# An antibody Fv against a winged helix-turn-helix protein

The starting design was an antibody Fv modelled against a winged helix-turn-helix domain-containing protein from Bacillota. Every effect on binding described here, like every structure, was predicted by computation rather than measured.

Target sequence, possibly a single domain: LMGALGSNTTAQEKTLLAFKGLTIDLNTYTVHTNKEEISLTGKELELLKFFTSNPGQVFTKTQLFRNVWDDNYIEDDNTVMVHIRKLRKKIEINPSNPKFIQTVWGIGYKFVGEKLED

Starting design: VH: QVQLVQSGAEVKKPGASVKVSCKASGYTFTNYGISWVRQAPGQGIEWMGWINNYYGFANYAQKVQGRVTMTTDRSTSTAYMDLRSLRSDDTAVYYCARVDPDQEDDDPNHVAIDVWGQGTTVTVSS VL: DVVMTQSPLSLPVTLGQPASISCRSSQSLLSFLGINLLNWFQQRPGQSPRRLIYKASNRASGVPDRFSGSGSGTDFTLKISRVEAEDVGFYYCMQNKSSQGTFGGGTKVEIK

Binder residues are marked HC (heavy chain) or LC (light chain), and unmarked residues belong to the target. Numbering is sequential along each chain.

In CDR-H2, HC Trp50, HC Asn52, HC Tyr55 and HC Phe57 gathered around the target's Trp105–Gly106 turn and its flanking strands. CDR-H3 laid two prolines against the same region and paired aspartates with Lys61 and Arg88. CDR-L1 rested on the helix carrying Met81, Val82 and Arg85. Each variant was made from, and compared with, the running best.

## CDR-H3 and the interface rim

The first variant combined HC P101L, at a proline lying against Trp105, with LC L33Y, at a leucine touching Arg85. It was strongly disfavored by the calculation. The complex could not be modelled reliably, so contacts offered no explanation.

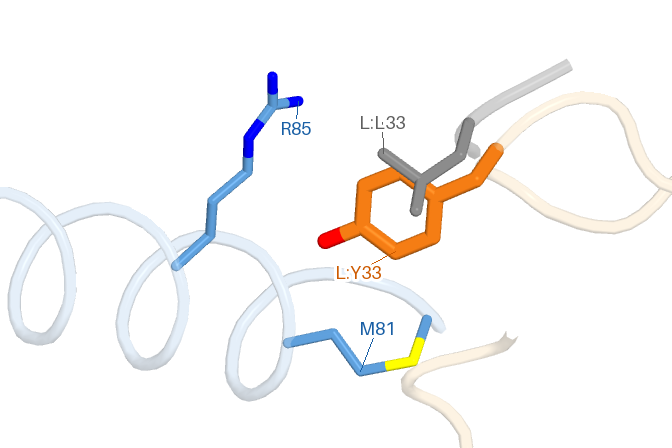
LC L33Y is shown near Met81 and Arg85, with the old side chain gray, the new one orange and target residues blue. Each close-up shows one of several predicted models, with close polar atoms joined by dashes; only those that persist from model to model count as bonds in the text.

HC F57A shortened a side chain resting on Ile107, and HC D105Q replaced one that grazed Met81. The pair was predicted to be neutral and was not kept. The alanine still reached Ile107, while the glutamine met Pro98 and made backbone hydrogen bonds with Arg88 and Thr103. These gains may have offset losses elsewhere, including the salt bridge from HC Asp106 to Arg88.

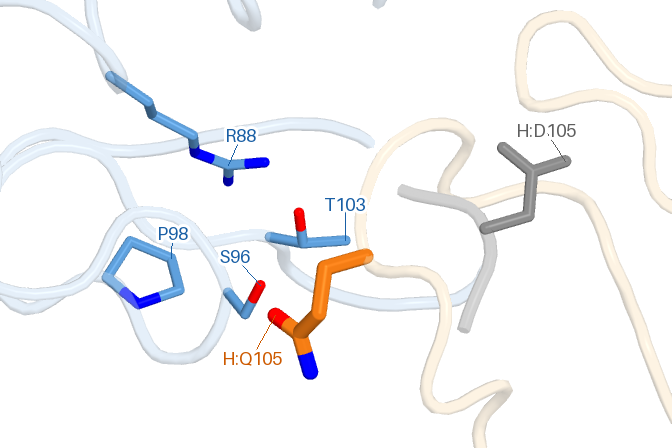
HC D105Q is shown with Arg88, Ser96, Pro98 and Thr103, the old binder overlaid on the new pose.

HC Y54E changed a residue with no lasting target contact, and HC N109D one that brushed Lys61 and Gly106. The modelled interface improved, and this became the running best. HC Glu54 stayed free, but HC Asp109 formed a salt bridge with Lys61. A second carboxylate beside that lysine was a plausible cause, although neither mutation was tested alone.

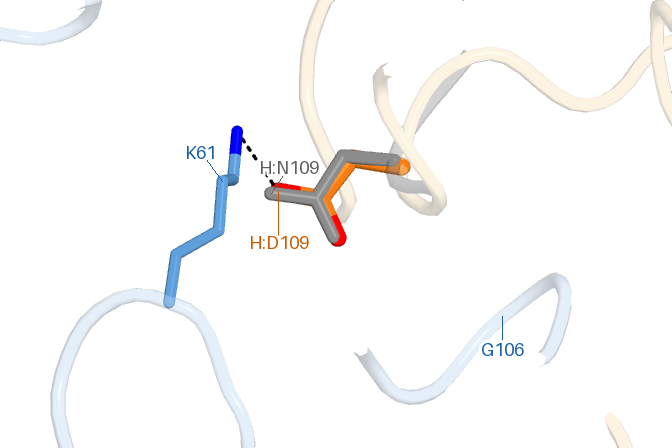
HC N109D is shown with Lys61 and Gly106.

Next, HC F57Y added a hydroxyl to the ring on Ile107, while HC Q103R replaced a glutamine lying against Trp105. The variant was superior by the score, and both mutations were carried forward. The tyrosine spanned Val58 and Ile107, which HC Tyr55 released, and the arginine only skimmed Trp105. The hydrophobic patch may have been covered more effectively, though the contacts showed more of an exchange than a gain.

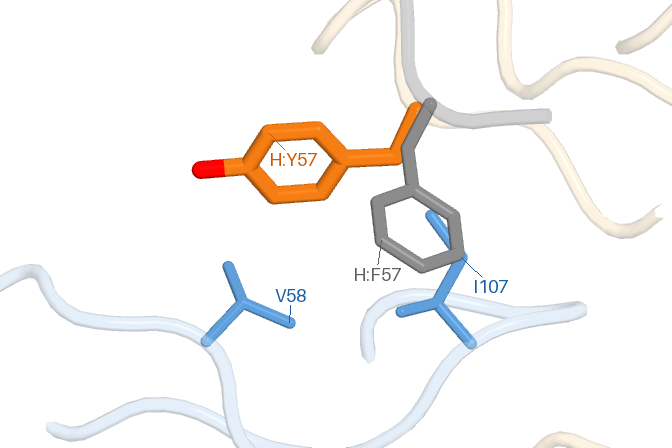
HC F57Y is shown with Val58 and Ile107.

## Around the Trp105 turn

HC N52L removed an amide hydrogen-bonded to the Trp105 backbone, and HC D100E lengthened a residue without stable target contact. Together they were expected to hurt. The leucine lay against Val104 and Trp105, and the glutamate stayed unengaged. Nonpolar contact probably compensated poorly for the lost hydrogen bond.

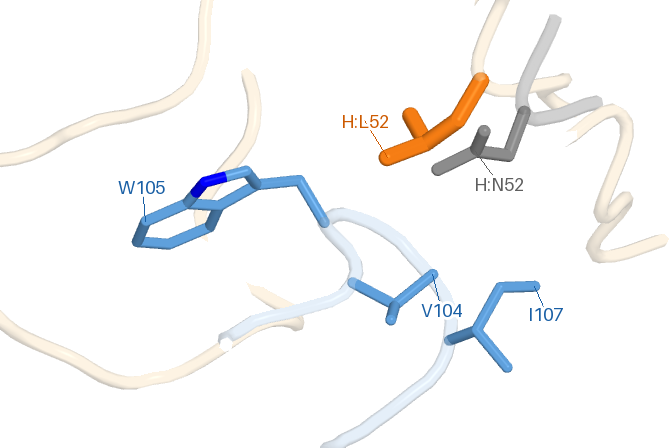
HC N52L is shown with Val104, Trp105 and Ile107.

The same HC N52L mutation was then paired with LC I35N, at another noncontacting position. This variant was inferior by the score. Leucine again met Val104 and Trp105 without the hydrogen bond, and LC Asn35 found no target partner. The repeated result pointed toward the shared mutation without strictly isolating it.

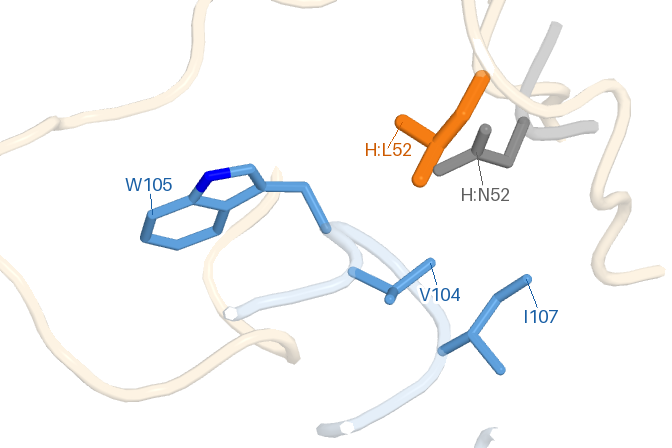
HC N52L in this variant is shown beside Val104, Trp105 and Ile107.

HC V99L and LC Q100P altered CDR-H3 and CDR-L3 residues that did not consistently touch the target. The combination was predicted to be beneficial and joined the running best. Neither new residue engaged the target, so contacts did not explain the gain. Internal packing or loop stiffness may have changed.

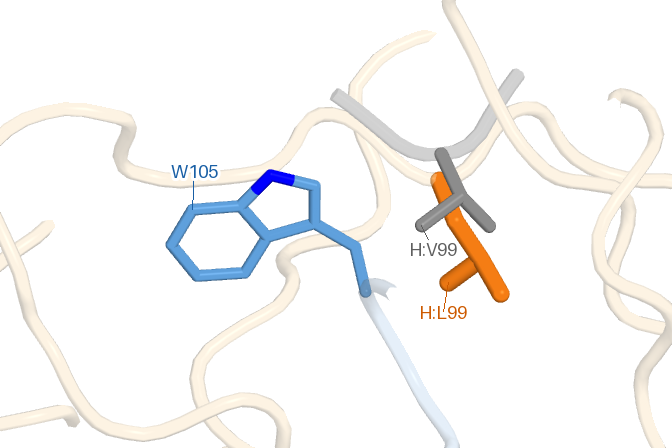
HC V99L is shown with Trp105.

HC P101Y replaced the proline on Trp105, and HC D107G removed a carboxylate paired with Lys61. The modelled interface deteriorated sharply. Tyrosine kept the Trp105 contact, but glycine only brushed Met81, Trp105 and Tyr109, and neighboring HC Asp106 lost its packing against Met81 and Arg85. The missing salt bridge and a looser loop could both have contributed.

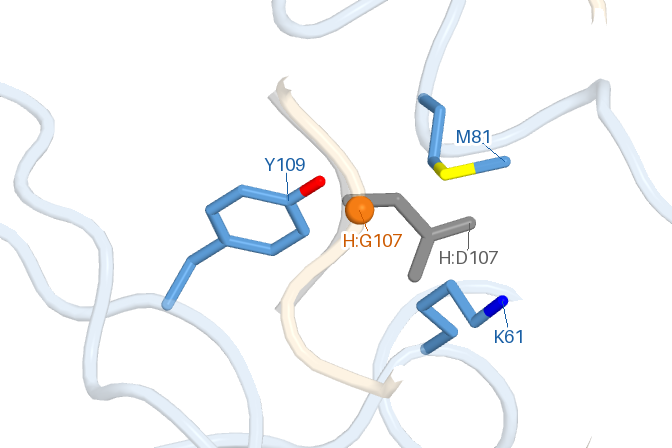
HC D107G is shown with Lys61, Met81 and Tyr109.

## The tips of CDR-H2 and CDR-H3

Neither residue replaced by HC G56D and HC A112S had a persistent target contact. The calculation favored the variant, making it the running best. The new aspartate and serine also stayed off the target, suggesting an indirect effect that the contacts could not identify.

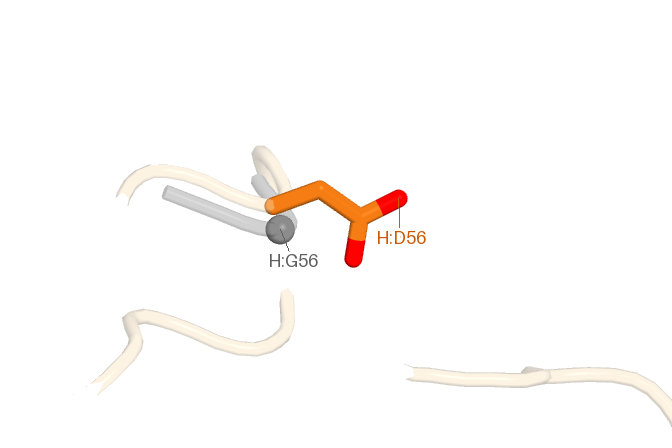
HC G56D is shown, with no target residue near enough to draw.

HC Y55M took away a ring lying on Val104 and Lys110, while HC D105L replaced an aspartate that now grazed Trp105. The pair was predicted to be strongly deleterious. Methionine contacted Val58 instead, which HC Tyr57 lost, and leucine made only glancing contact with Met81 and Arg85. HC Asp106 gained a hydrogen bond to Thr103 but lost its packing on the helix. A flexible methionine may have covered the strands less well than a flat ring, though either mutation could have been responsible.

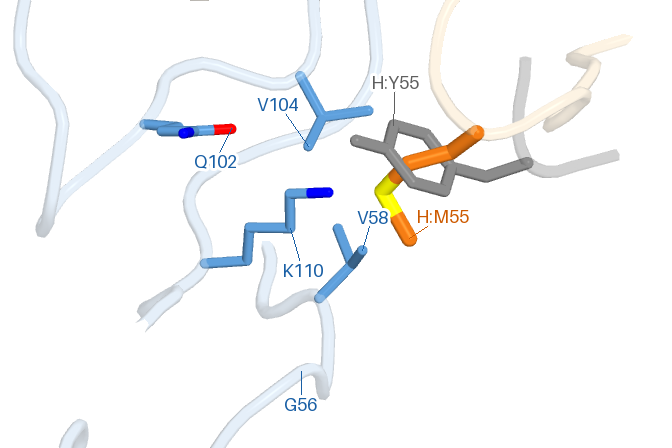
HC Y55M is shown with target Gly56, Val58, Gln102, Val104 and Lys110.

HC D107W and HC P108I changed adjacent residues. The aspartate had bridged to Lys61 and touched Met81, and the proline had nestled among Lys61, Ile107, Gly108 and Tyr109, its backbone bonded to that of Gly106. The variant was far inferior by the score. Isoleucine preserved that bond and much of the packing, but tryptophan found no stable contact, and HC Trp50 lost its hydrogen bond to Gly106. Losing the charge pair and the proline's constraint probably outweighed new packing elsewhere on Trp105.

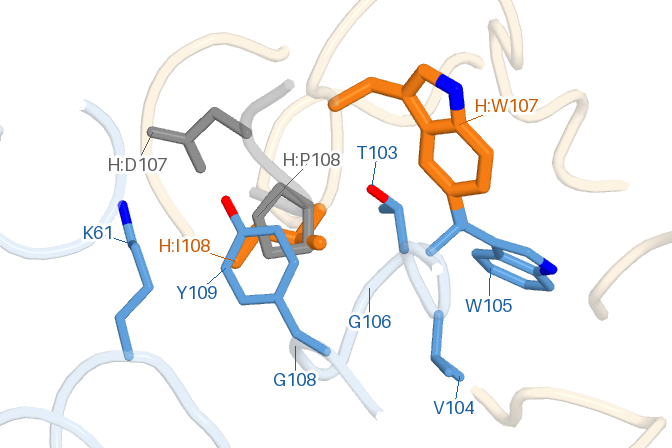
HC P108I and HC D107W are shown with Lys61, Thr103, Trp105, Gly106, Gly108 and Tyr109.

HC Y57R replaced the ring spanning Val58 and Ile107, and HC R103F the arginine skimming Trp105. These mutations were expected to hurt considerably. The phenylalanine settled against Trp105, whereas the new arginine kept only Ile107. A charged group may have suited that hydrophobic patch poorly, which would fit the earlier tolerance of alanine, but the two effects were not separated.

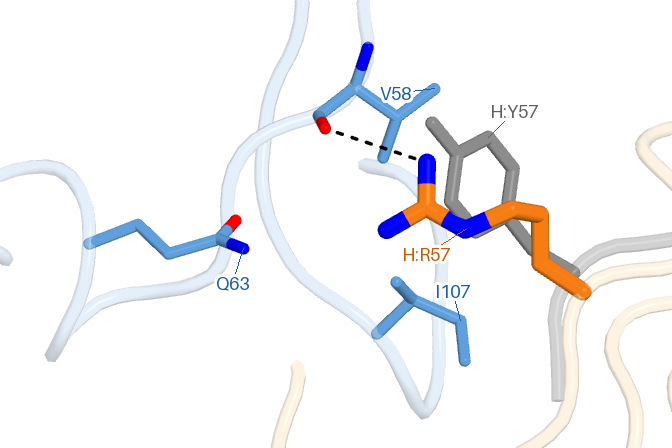
HC Y57R is shown with Val58, Gln63 and Ile107.

HC D107F and HC P108G revisited the aspartate paired with Lys61 and the proline seated beside Tyr109. The calculation heavily disfavored them. The pose shifted, leaving phenylalanine with a backbone hydrogen bond to Thr103 and glycine scarcely reaching Thr103 and Trp105. With the salt bridge and the proline's packing gone, the loop had probably lost its anchor.

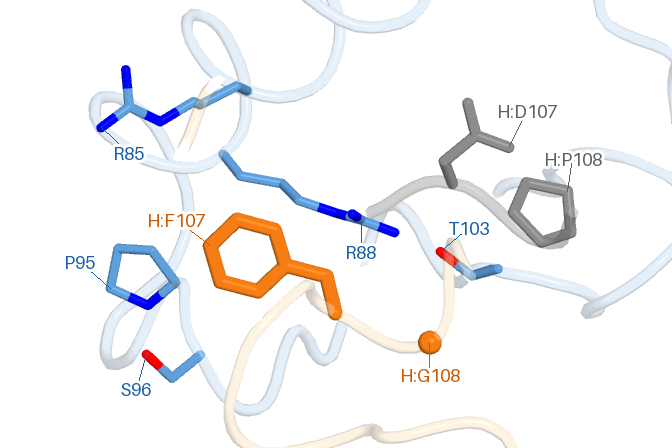
HC P108G and HC D107F are shown with Arg85, Arg88, Pro95, Ser96 and Thr103, the old binder overlaid on the new pose.

## The flanks of CDR-H3

HC R103K exchanged the arginine at the edge of Trp105, and HC D109V replaced the other aspartate bridging to Lys61. The variant was predicted to be deleterious. The new lysine made no lasting contact, and valine only grazed Lys61. This fitted the earlier suggestion that a carboxylate was useful at HC position 109, although the arginine might also have mattered.

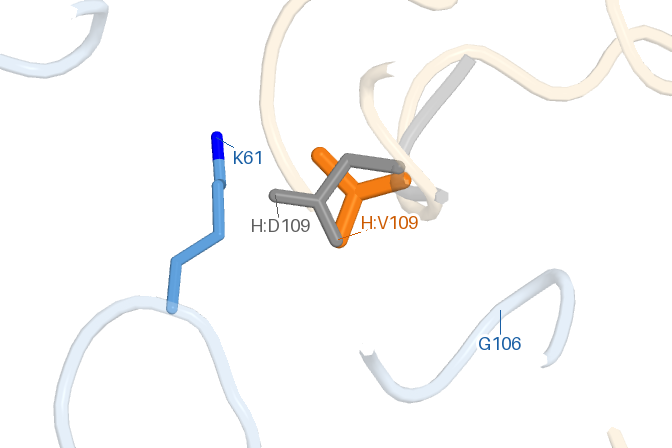
HC D109V is shown with Lys61 and Gly106.

HC R103V changed the same arginine, while HC V111L enlarged a valine touching Trp105 and Gly106. The modelled interface deteriorated. HC Val103 only brushed Trp105, and the leucine kept Trp105 but lost Gly106. The hydrogen bond from HC Trp50 to Gly106 also disappeared, so the extra bulk may have unsettled the fit around the turn.

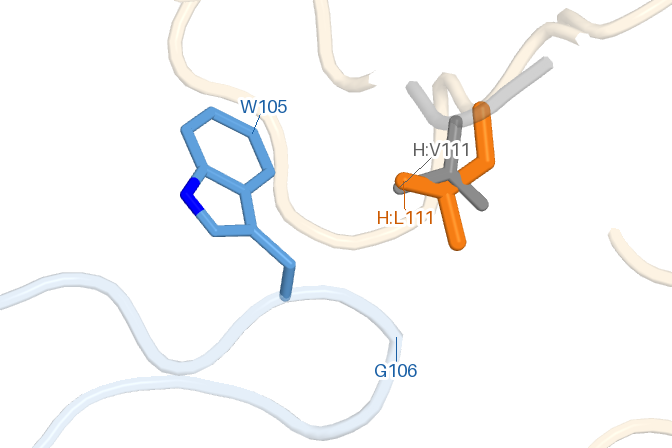
HC V111L is shown with Trp105 and Gly106.

## The whole interface

The overall best design carried HC Y54E, G56D, F57Y, V99L, Q103R, N109D and A112S, together with LC Q100P. It was far superior to the start by the score, and its interface was predicted with confidence.

Final design: VH: QVQLVQSGAEVKKPGASVKVSCKASGYTFTNYGISWVRQAPGQGIEWMGWINNEYDYANYAQKVQGRVTMTTDRSTSTAYMDLRSLRSDDTAVYYCARLDPDREDDDPDHVSIDVWGQGTTVTVSS VL: DVVMTQSPLSLPVTLGQPASISCRSSQSLLSFLGINLLNWFQQRPGQSPRRLIYKASNRASGVPDRFSGSGSGTDFTLKISRVEAEDVGFYYCMQNKSSPGTFGGGTKVEIK

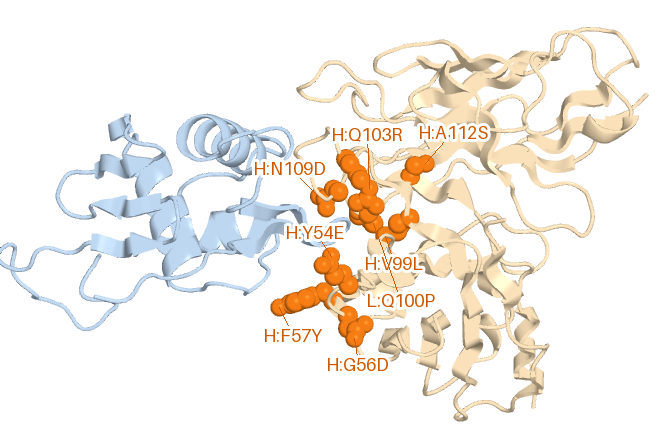
The final complex is shown with the target pale blue, the binder pale orange and side chains that differ from the start as orange spheres.

The predictions favored an acidic CDR-H3 facing the target's basic residues: HC Asp106 with Arg85 and Arg88, and HC Asp107 and HC Asp109 with Lys61. Around the Trp105 turn, they favored the compact nonpolar HC Pro101, HC Pro108 and HC Val111, with HC Trp50 and HC Asn52 hydrogen-bonding to the target backbone. Aromatic rings covered the adjoining surfaces: HC Tyr55 on Val104 and Lys110, HC Tyr57 on Val58 and Ile107, and LC Phe32 on Met81 and Val82.

Mutations came in pairs, and HC Trp50, HC Asp106 and LC Phe32 were never varied, so individual roles remained inferences. Within that limit, the predictions argued against removing the carboxylates near Lys61, replacing the CDR-H3 prolines, putting leucine at HC position 52 or 111, or using methionine at HC position 55 or arginine at HC position 57.